Scientist: The target is a nucleotidyltransferase domain-containing protein from Chloroflexota, and the binder is an antibody Fv with a heavy chain (HC) and a light chain (LC). Residues are numbered sequentially along each chain, not by an antibody scheme.
Target sequence: MISPEKMAEYRRTAQKRQATAVAKLDERFALGQTIARELADLLRADFGAEQVFLFGSLTDRDLFHTRSDIDLAAWGIAEGRYLAAVAAVTGHQTAFSVDLVRLVETEGIAL
Starting design, HC then LC: VH: QVQLVETGGGLVQPGGSLRLSCEASEIGLSGRLSTWVRQAPGKGLEWVSLILAIGLIYLSDSLKGRFTVSRDNSKNTMNLEMNSLRAGDTAVYYCARPEGRGKWGLDVWGQGTTVTVSS VL: AIQLTQSPSSLSASVGDRVTITCQATHDIYNALNWYQQKPGKAPKLLIYDANKLQTGVPSRFSGSGFGTTFTFTISSLQPEDIATYFCHQTYTLIWIFGPGTKVEIK

The two are predicted to dock like this:
Amino acid sequence: MISPEKMAEYRRTAQKRQATAVAKLDERFALGQTIARELADLLRADFGAEQVFLFGSLTDRDLFHTRSDIDLAAWGIAEGRYLAAVAAVTGHQTAFSVDLVRLVETEGIAL
Amino acid sequence: QVQLVETGGGLVQPGGSLRLSCEASEIGLSGRLSTWVRQAPGKGLEWVSLILAIGLIYLSDSLKGRFTVSRDNSKNTMNLEMNSLRAGDTAVYYCARPEGRGKWGLDVWGQGTTVTVSS
Amino acid sequence: AIQLTQSPSSLSASVGDRVTITCQATHDIYNALNWYQQKPGKAPKLLIYDANKLQTGVPSRFSGSGFGTTFTFTISSLQPEDIATYFCHQTYTLIWIFGPGTKVEIK
Repeated sequence: MISPEKMAEYRRTAQKRQATAVAKLDERFALGQTIARELADLLRADFGAEQVFLFGSLTDRDLFHTRSDIDLAAWGIAEGRYLAAVAAVTGHQTAFSVDLVRLVETEGIAL
Repeated sequence: QVQLVETGGGLVQPGGSLRLSCEASEIGLSGRLSTWVRQAPGKGLEWVSLILAIGLIYLSDSLKGRFTVSRDNSKNTMNLEMNSLRAGDTAVYYCARPEGRGKWGLDVWGQGTTVTVSS
Repeated sequence: AIQLTQSPSSLSASVGDRVTITCQATHDIYNALNWYQQKPGKAPKLLIYDANKLQTGVPSRFSGSGFGTTFTFTISSLQPEDIATYFCHQTYTLIWIFGPGTKVEIK
């Protein structure tokens, strides 16, 4: 049999654990955004990227979870540089998995 | 025009160590990728290492554990530390880089410095 | 790891001849291949980058072509000053490789 005082204690413990989990997720979200900016700098400096975009769950805290990737898209990376760019962004750090999409224009698109 | 100058070559005994330096005449190494390439007498070109503009370092698999590459942006120098030297490391060592950002064709080369490993 | 071969390993031709050198990669490297000229006692000189782009200041008799695994370097009309060894170079990966070289001589 659980007393009203014991029930209140259980609720306080659960609230504390939830707040800690939210704080840790907030820190990871900020870290992911910092790393994404470093990777964008790398892509521009070494791989000829003209524009780099962040997409996916790092753009919206409400979509973000503990296993979220860093999702990047870039204009200006030549086809023959793409594998090296992927290797560099995935090897830069280990805290996140990184996906890189090379943006290209399709030939023959009518205006 | 940027110029690259290698220094630190010389005669060394097997098992010995040398430190090579590549100095650029302008502020250029920190803003461009840089590479070490070697050539044994009468042989072809062998890639040694790459430093990306952002500072990431890649080294030939056969040289890992014996050679270390670094860059000092304040001195505009790239360094190659060679340890446990062998006769097969005898070569002319060049540093090279591209002129343009994002270009990986090596259009700037030093004159090379000679390393001789002999007892 | 990616490996490069060059053929022929050496050749001898007359002034004015068309000279062709082939570089083969073991893997698809797209257009990430450069060509260098090296004269005895000198550092290499970049001639062609990204398979087919002529480096600034390089004479137009030099050209490159190819994509994927097979690349061709051409001197349309061999000149006496073209006596050199020619190397291909892949930059598709962050572990670079040079070809073994092709020695070009005048008959």
How does this design sit on the target?

Colleague: In the model, both chains share one patch, made mostly of helices with a loop at Gly48. CDR-H2 of the HC brings Leu52, Ala53, Ile54 and Leu56 to the target's Leu42, Asp46 and Phe47. In CDR-H3, HC Trp104 hydrogen-bonds to the backbone of target Asp46 and lies over Phe47, Arg81 and Ala84. On the LC side, Asp50 forms a salt bridge with target Arg81, Tyr30 and Tyr92 cover Gly80, and Leu94 rests on Ala84 and Ala88. All of this is computed: the structures are predicted, and each change is judged by a model's own score for the interface, not by a binding measurement.

Scientist: Trial 1 makes two HC replacements, A53S in CDR-H2 and R101P in CDR-H3. What happens?

Colleague: The pair scores far above the starting design and becomes the running best, so both are carried forward. Ala53 offers target Asp46 only a backbone hydrogen bond. Ser53 keeps that and adds one from its side chain, probably because a small hydroxyl suits an acidic partner. Arg101 has only glancing contact with target Arg44 and Ala45, while Pro101 rests on Ala45. The two changes arrive together, so neither can be credited alone.

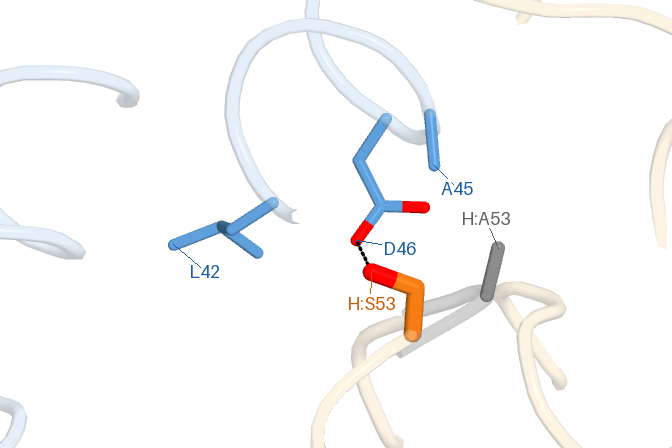
HC A53S, with the old side chain in gray, the new one in orange, and target Leu42, Ala45 and Asp46 in blue. Only one of the repeated predictions is pictured each time, with dashes for its possible hydrogen bonds; some don't hold up in repeat predictions, and the text doesn't count them.

Scientist: Trial 2 puts in two prolines, HC L52P in CDR-H2 and LC Y30P in CDR-L1. Does the design tolerate them?

Colleague: It scores level with the running best, which stays as it is. Pro52 keeps only a light touch on target Leu42 and Asp46, where Leu52 sits firmly, and Pro30 keeps Glu79 but loses Gly80. HC Gly102 meanwhile picks up backbone hydrogen bonds to Asp46 and Arg81 and gives up its bond to Ala45. Perhaps the gains offset the losses.

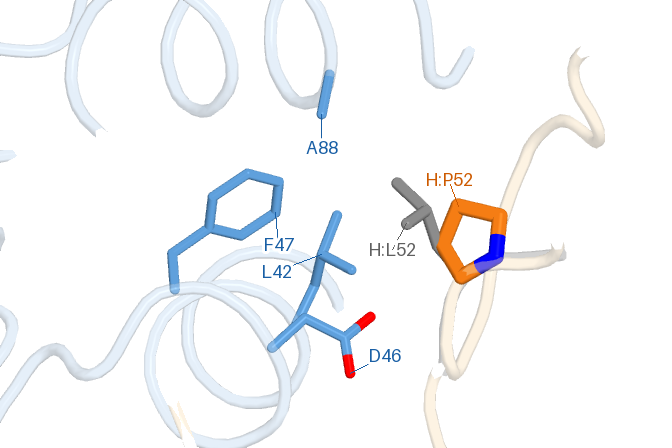
HC L52P, with target Leu42, Asp46, Phe47 and Ala88.

Scientist: Trial 3 is S53T with G102N, both on the HC. Threonine keeps the hydroxyl, so where does this land?

Colleague: It scores below the running best. Thr53 retains both hydrogen bonds to target Asp46 and also touches Ala45. Asn102 keeps Gly102's backbone pairing with Ala45 and adds contact with Gly48. Elsewhere, HC Trp104 loses Ala84 and LC Leu94 loses Ala87. The contacts at the two replaced positions don't explain the drop.

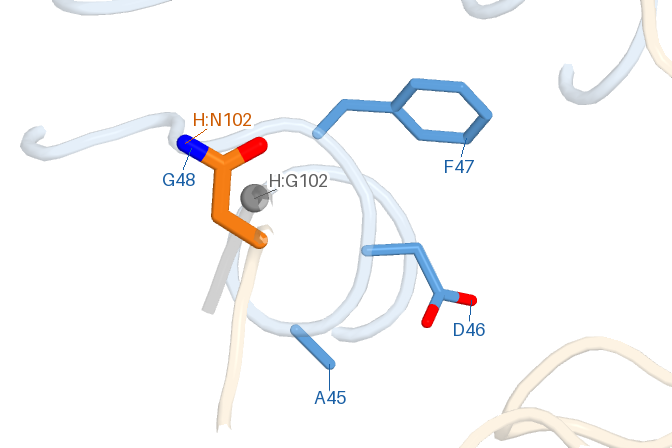
HC G102N, with target Ala45, Asp46, Phe47 and Gly48.

Scientist: Trial 4 stays in CDR-L3 of the LC, with Y92L and L94N. How does it compare?

Colleague: It scores about even with the running best, so neither is adopted. Leu92 covers target Gly80 and Leu83 just as Tyr92 does, which suggests that greasy bulk is enough there. Asn94 trades Leu94's contacts with Ala87 and Ala88 for a hydrogen bond to the backbone of Ala84.

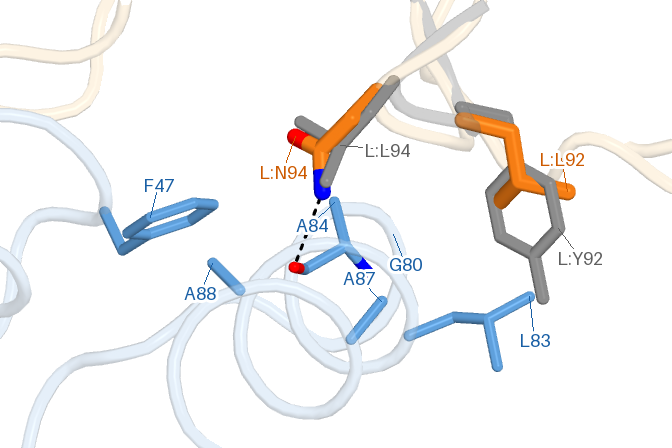
LC Y92L and L94N, with target Phe47, Gly80, Leu83, Ala84, Ala87 and Ala88.

Scientist: Trial 5 swaps the smallest residue for the largest, HC G102W in CDR-H3, alongside LC D50G in CDR-L2. And the result?

Colleague: It scores far below the running best. Neither new residue is placed reliably by the model, so there are no new contacts to read. What is at stake is Gly102's backbone pairing with target Ala45 and Asp50's salt bridge with Arg81. Glycine has no charge to offer that arginine, a likely part of the loss, though tryptophan's bulk can't be separated from it.

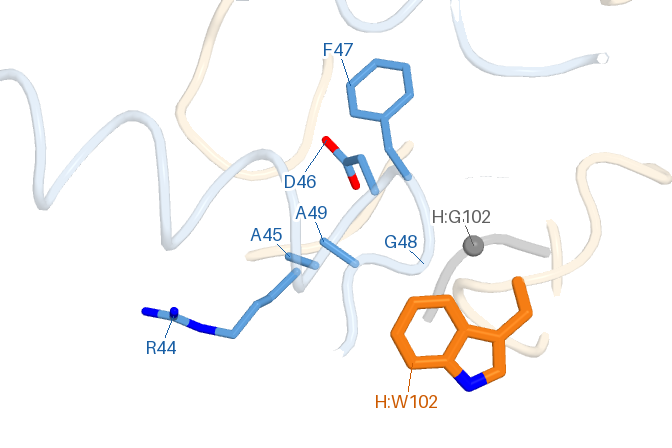
HC G102W, with target Arg44, Ala45, Asp46, Phe47, Gly48 and Ala49.

Scientist: Trial 6 is on the LC: A32G in CDR-L1 and L94F in CDR-L3. Does a larger ring at 94 help?

Colleague: The pair scores below the running best. Phe94 reaches target Phe47 and still touches Ala84 and Ala88, but loses Ala87. Gly32, like Ala32, makes only slight contact. HC Arg32 even gains a salt bridge with Asp46, while HC Trp104 loses Ala84 and LC Tyr92 loses Leu83. The contacts are mixed and don't settle why the score falls.

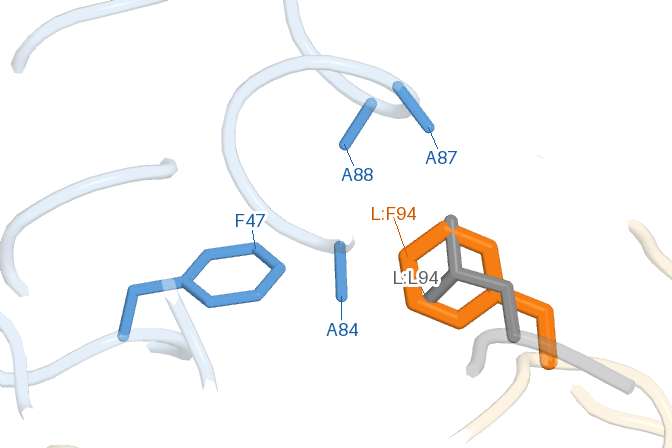
LC L94F, with target Phe47, Ala84, Ala87 and Ala88.

Scientist: Trial 7 enlarges two greasy side chains, HC L56F in CDR-H2 and LC A32V in CDR-L1. What do the predictions say?

Colleague: It scores above the running best and replaces it, so Phe56 and Val32 are carried forward with Ser53 and Pro101. Leu56 touches target Ala88 and His92; Phe56 holds both and extends to Leu39 and Leu42. Val32 now rests on Gly80, which Ala32 only grazes. HC Tyr58 also gains a hydrogen bond and contact with His92. Added hydrophobic surface probably helps, but the two changes aren't separated.

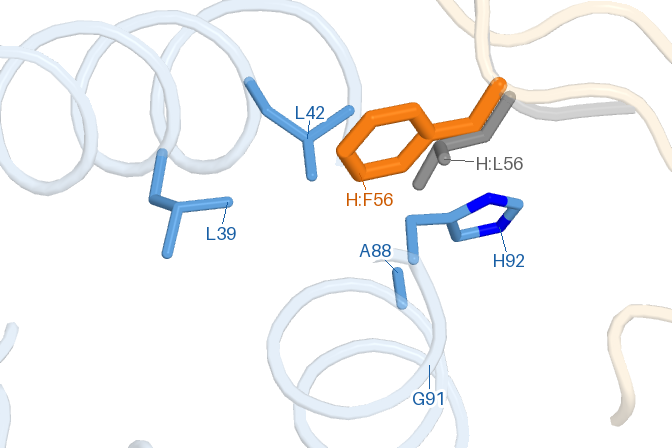
HC L56F, with target Leu39, Leu42, Ala88, Gly91 and His92.

Scientist: Trial 8 places two arginines in CDR-H2 of the HC, S53R and Y58R. The target has acids nearby, so does charge pay?

Colleague: No, it scores far below the running best. Arg53 lies against target Asp41, Leu42 and Ala45 and keeps the backbone bond to Asp46, but Ser53's side-chain bond is gone. Arg58 finds no lasting partner, so Tyr58's contacts with His92 vanish. Phe56 also lets go of Leu39 and Leu42, perhaps because the long side chain at 53 crowds the loop.

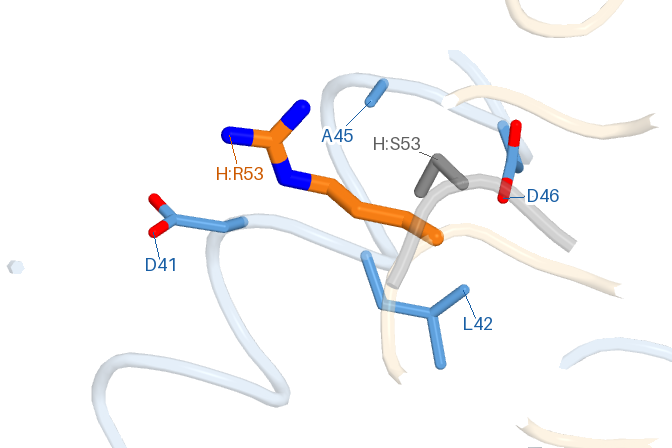
HC S53R, with target Asp41, Leu42, Ala45 and Asp46.

Scientist: Trial 9 is S53V with F56G, again in CDR-H2 of the HC. How does that fare?

Colleague: It scores below the running best. Val53 touches target Ala45 and Asp46 and keeps the backbone bond, but has no hydroxyl for Asp46. Gly56 has no side chain to replace Phe56's contacts with Leu39, Leu42, Ala88 and His92, and that lost hydrophobic surface is a plausible cause. HC Ile54 gains some contacts, evidently not enough.

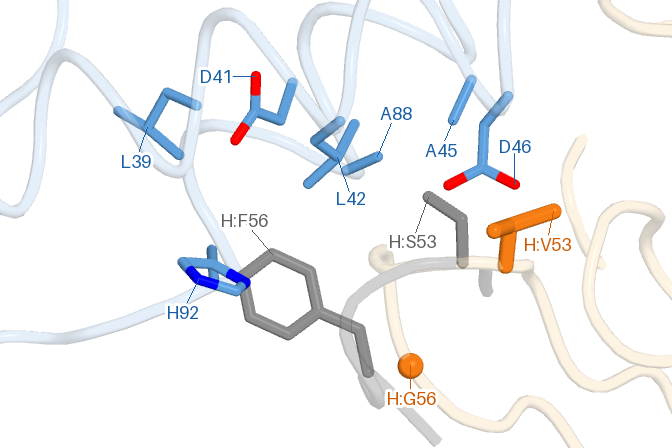
HC S53V and F56G, with target Leu39, Asp41, Leu42, Ala45, Asp46, Ala88 and His92.

Scientist: Trial 10 pairs LC D50G with LC L94D, so an acid leaves one loop and another enters CDR-L3. What comes of it?

Colleague: It scores far below the running best, and the model has no dependable placement for either residue. Asp50's salt bridge with target Arg81 and Leu94's contacts with Ala84, Ala87 and Ala88 are the interactions put at risk. A charged side chain probably suits that alanine surface poorly, but D50G comes with it, so the blame stays shared.

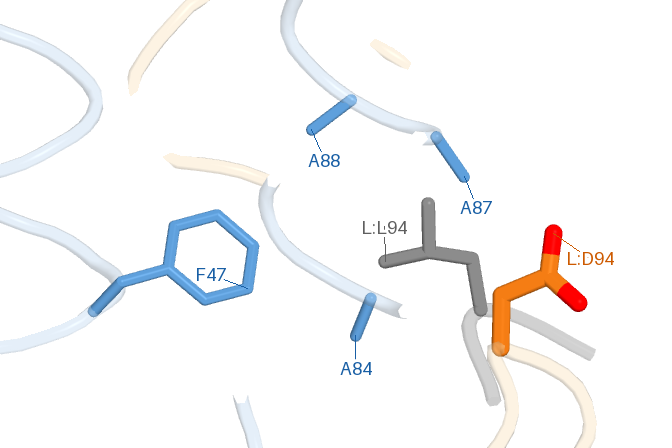
LC L94D, with target Phe47, Ala84, Ala87 and Ala88.

Scientist: Trial 11 takes HC S53L and LC L94Y. Where does it score?

Colleague: Far below the running best. Leu53 rests on target Asp41 and Leu42 and keeps the backbone bond to Asp46, without the side-chain one. Tyr94 hydrogen-bonds to the backbone of Ala84 but gives up Ala87 and Ala88. Phe56 again loses Leu39 and Leu42, as it does with Arg53, so bulk at HC 53 may be disturbing its neighbor.

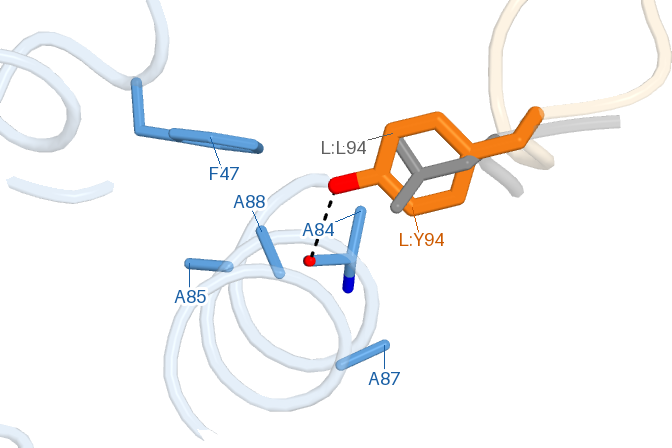
LC L94Y, with target Phe47, Ala84, Ala85, Ala87 and Ala88.

Scientist: Trial 12 combines HC Y58L in CDR-H2 with LC D50G. Can leucine stand in for that tyrosine?

Colleague: Not in this pairing, which scores far below the running best. Neither Leu58 nor Gly50 holds a lasting contact. The hydrogen bond from Tyr58 to target His92 goes, as does the salt bridge to Arg81, and Phe56 slips off Leu39 and Leu42. Leucine can't hydrogen-bond through its side chain, which may be part of the cost.

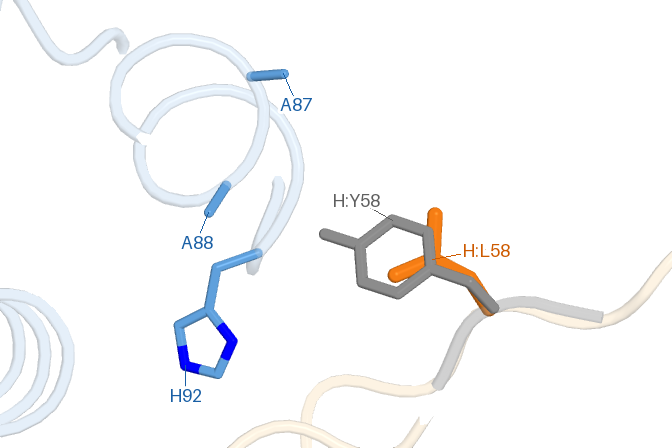
HC Y58L, with target Ala87, Ala88 and His92.

Scientist: Trial 13 works within CDR-L1 of the LC, Y30I and V32Y. Is the aromatic ring better at 32 than at 30?

Colleague: It makes little difference: the pair scores level with the running best, and neither is kept. Ile30 only grazes target Gly80 and loses Glu79, while Tyr32 covers both Gly80 and Arg81. LC Tyr92 loses Gly80 and Leu94 loses Ala87. The ring at 32 may make up for the one missing at 30.

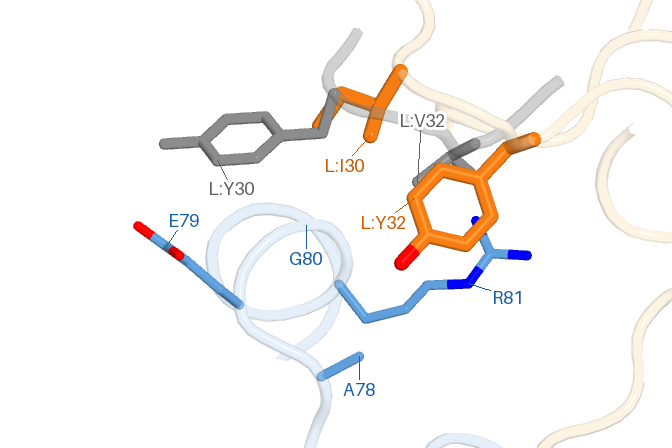
LC Y30I and V32Y, with target Ala78, Glu79, Gly80 and Arg81.

Scientist: Trial 14 is HC S53P and P101T, so proline enters CDR-H2 and leaves CDR-H3. What is the verdict?

Colleague: It scores far below the running best. The model can't place either residue with confidence, so Ser53's two hydrogen bonds to target Asp46 are no longer supported. Proline has no hydroxyl to offer, a probable contributor. Pro101 has only slight contact with Arg44 and Ala45 beforehand, and its share of the loss can't be told.

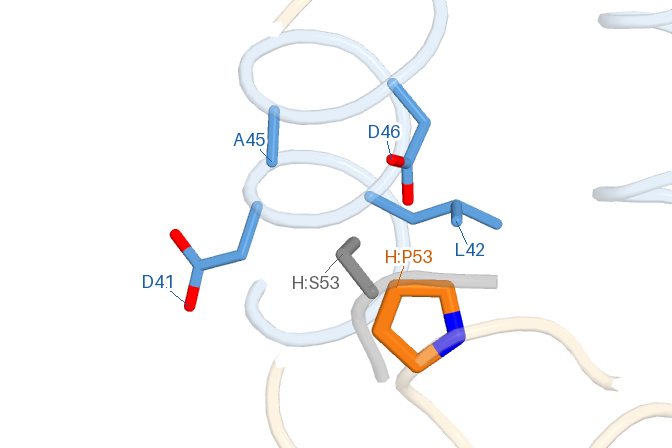
HC S53P, with target Asp41, Leu42, Ala45 and Asp46.

Scientist: Trial 15 is HC F56H and LC D50F. Histidine is still aromatic, so does it serve?

Colleague: The pair scores below the running best. His56 hydrogen-bonds to the backbone of target Ala88 and stays on His92, but loses Leu39 and Leu42, perhaps because it is smaller and more polar than phenylalanine. Phe50 only skims Ala78 and Arg81, with no salt bridge.

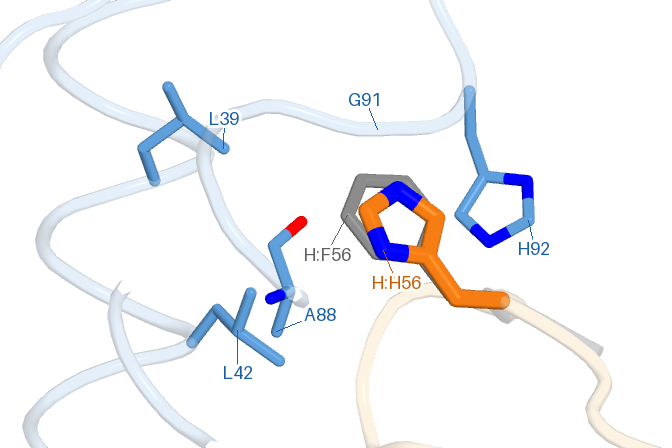
HC F56H, with target Leu39, Leu42, Ala88, Gly91 and His92.

Scientist: Trial 16 is HC S53A, which restores the original alanine, with LC Y30L. Does it matter now?

Colleague: It does: the pair scores far below the running best. Ala53 touches target Ala45 and keeps the backbone bond to Asp46, but the side-chain bond disappears, which probably hurts. Leu30 holds Glu79 and loses Gly80. HC Trp104 regains Ala84, without rescuing the score.

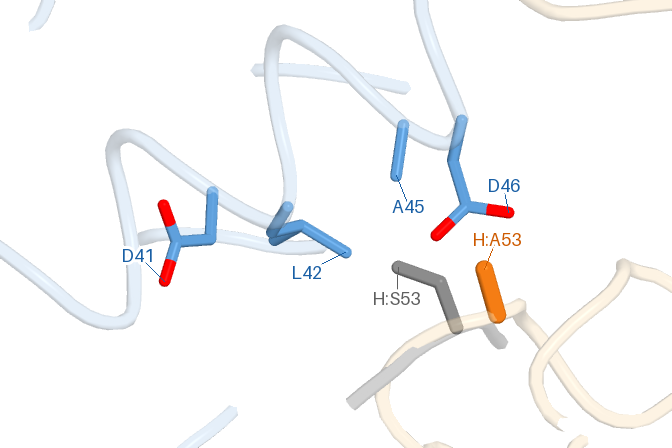
HC S53A, with target Asp41, Leu42, Ala45 and Asp46.

Scientist: So which design finishes ahead?

Colleague: The one from trial 7, carrying HC A53S, L56F and R101P and LC A32V. It scores far above the starting design, and its modelled interface is confident.
Final design, HC then LC: VH: QVQLVETGGGLVQPGGSLRLSCEASEIGLSGRLSTWVRQAPGKGLEWVSLILSIGFIYLSDSLKGRFTVSRDNSKNTMNLEMNSLRAGDTAVYYCARPEGPGKWGLDVWGQGTTVTVSS VL: AIQLTQSPSSLSASVGDRVTITCQATHDIYNVLNWYQQKPGKAPKLLIYDANKLQTGVPSRFSGSGFGTTFTFTISSLQPEDIATYFCHQTYTLIWIFGPGTKVEIK

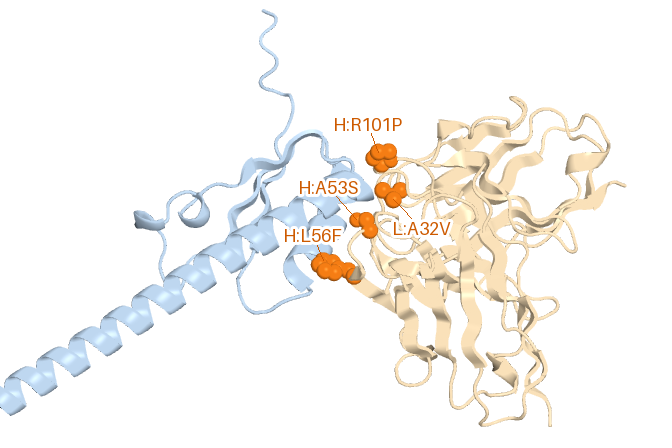
The whole final complex, target in pale blue and binder in pale orange, with the side chains that differ from the start as orange spheres.

Scientist: What does this target want from a binder?

Colleague: The predictions favor a small hydroxyl side chain at HC 53, facing target Asp46. Serine beats every alternative tried, though each came with a partner, and threonine shows that keeping the hydrogen bonds isn't sufficient. At HC 56 they favor a large hydrophobic ring across Leu39, Leu42, Ala88 and His92; glycine and histidine both accompany losses. Tyrosine at HC 58 is favored for His92 over arginine or leucine, and glycine at HC 102 over asparagine or tryptophan.

On the LC, they favor an acid at 50 to pair with Arg81, since every trial without it scores lower. Position 94 faces alanines: leucine is the safe choice, asparagine passes in one pairing, and aspartate is best avoided. Positions 30, 32 and 92 look more forgiving, with hydrophobic or aromatic side chains around Gly80, although LC Y30L appears in a poor pair. Above all, avoid bulk at HC 53 and the loss of charge at LC 50. Because the replacements always come in pairs, these remain leanings, and whether any of these designs really binds is unknown.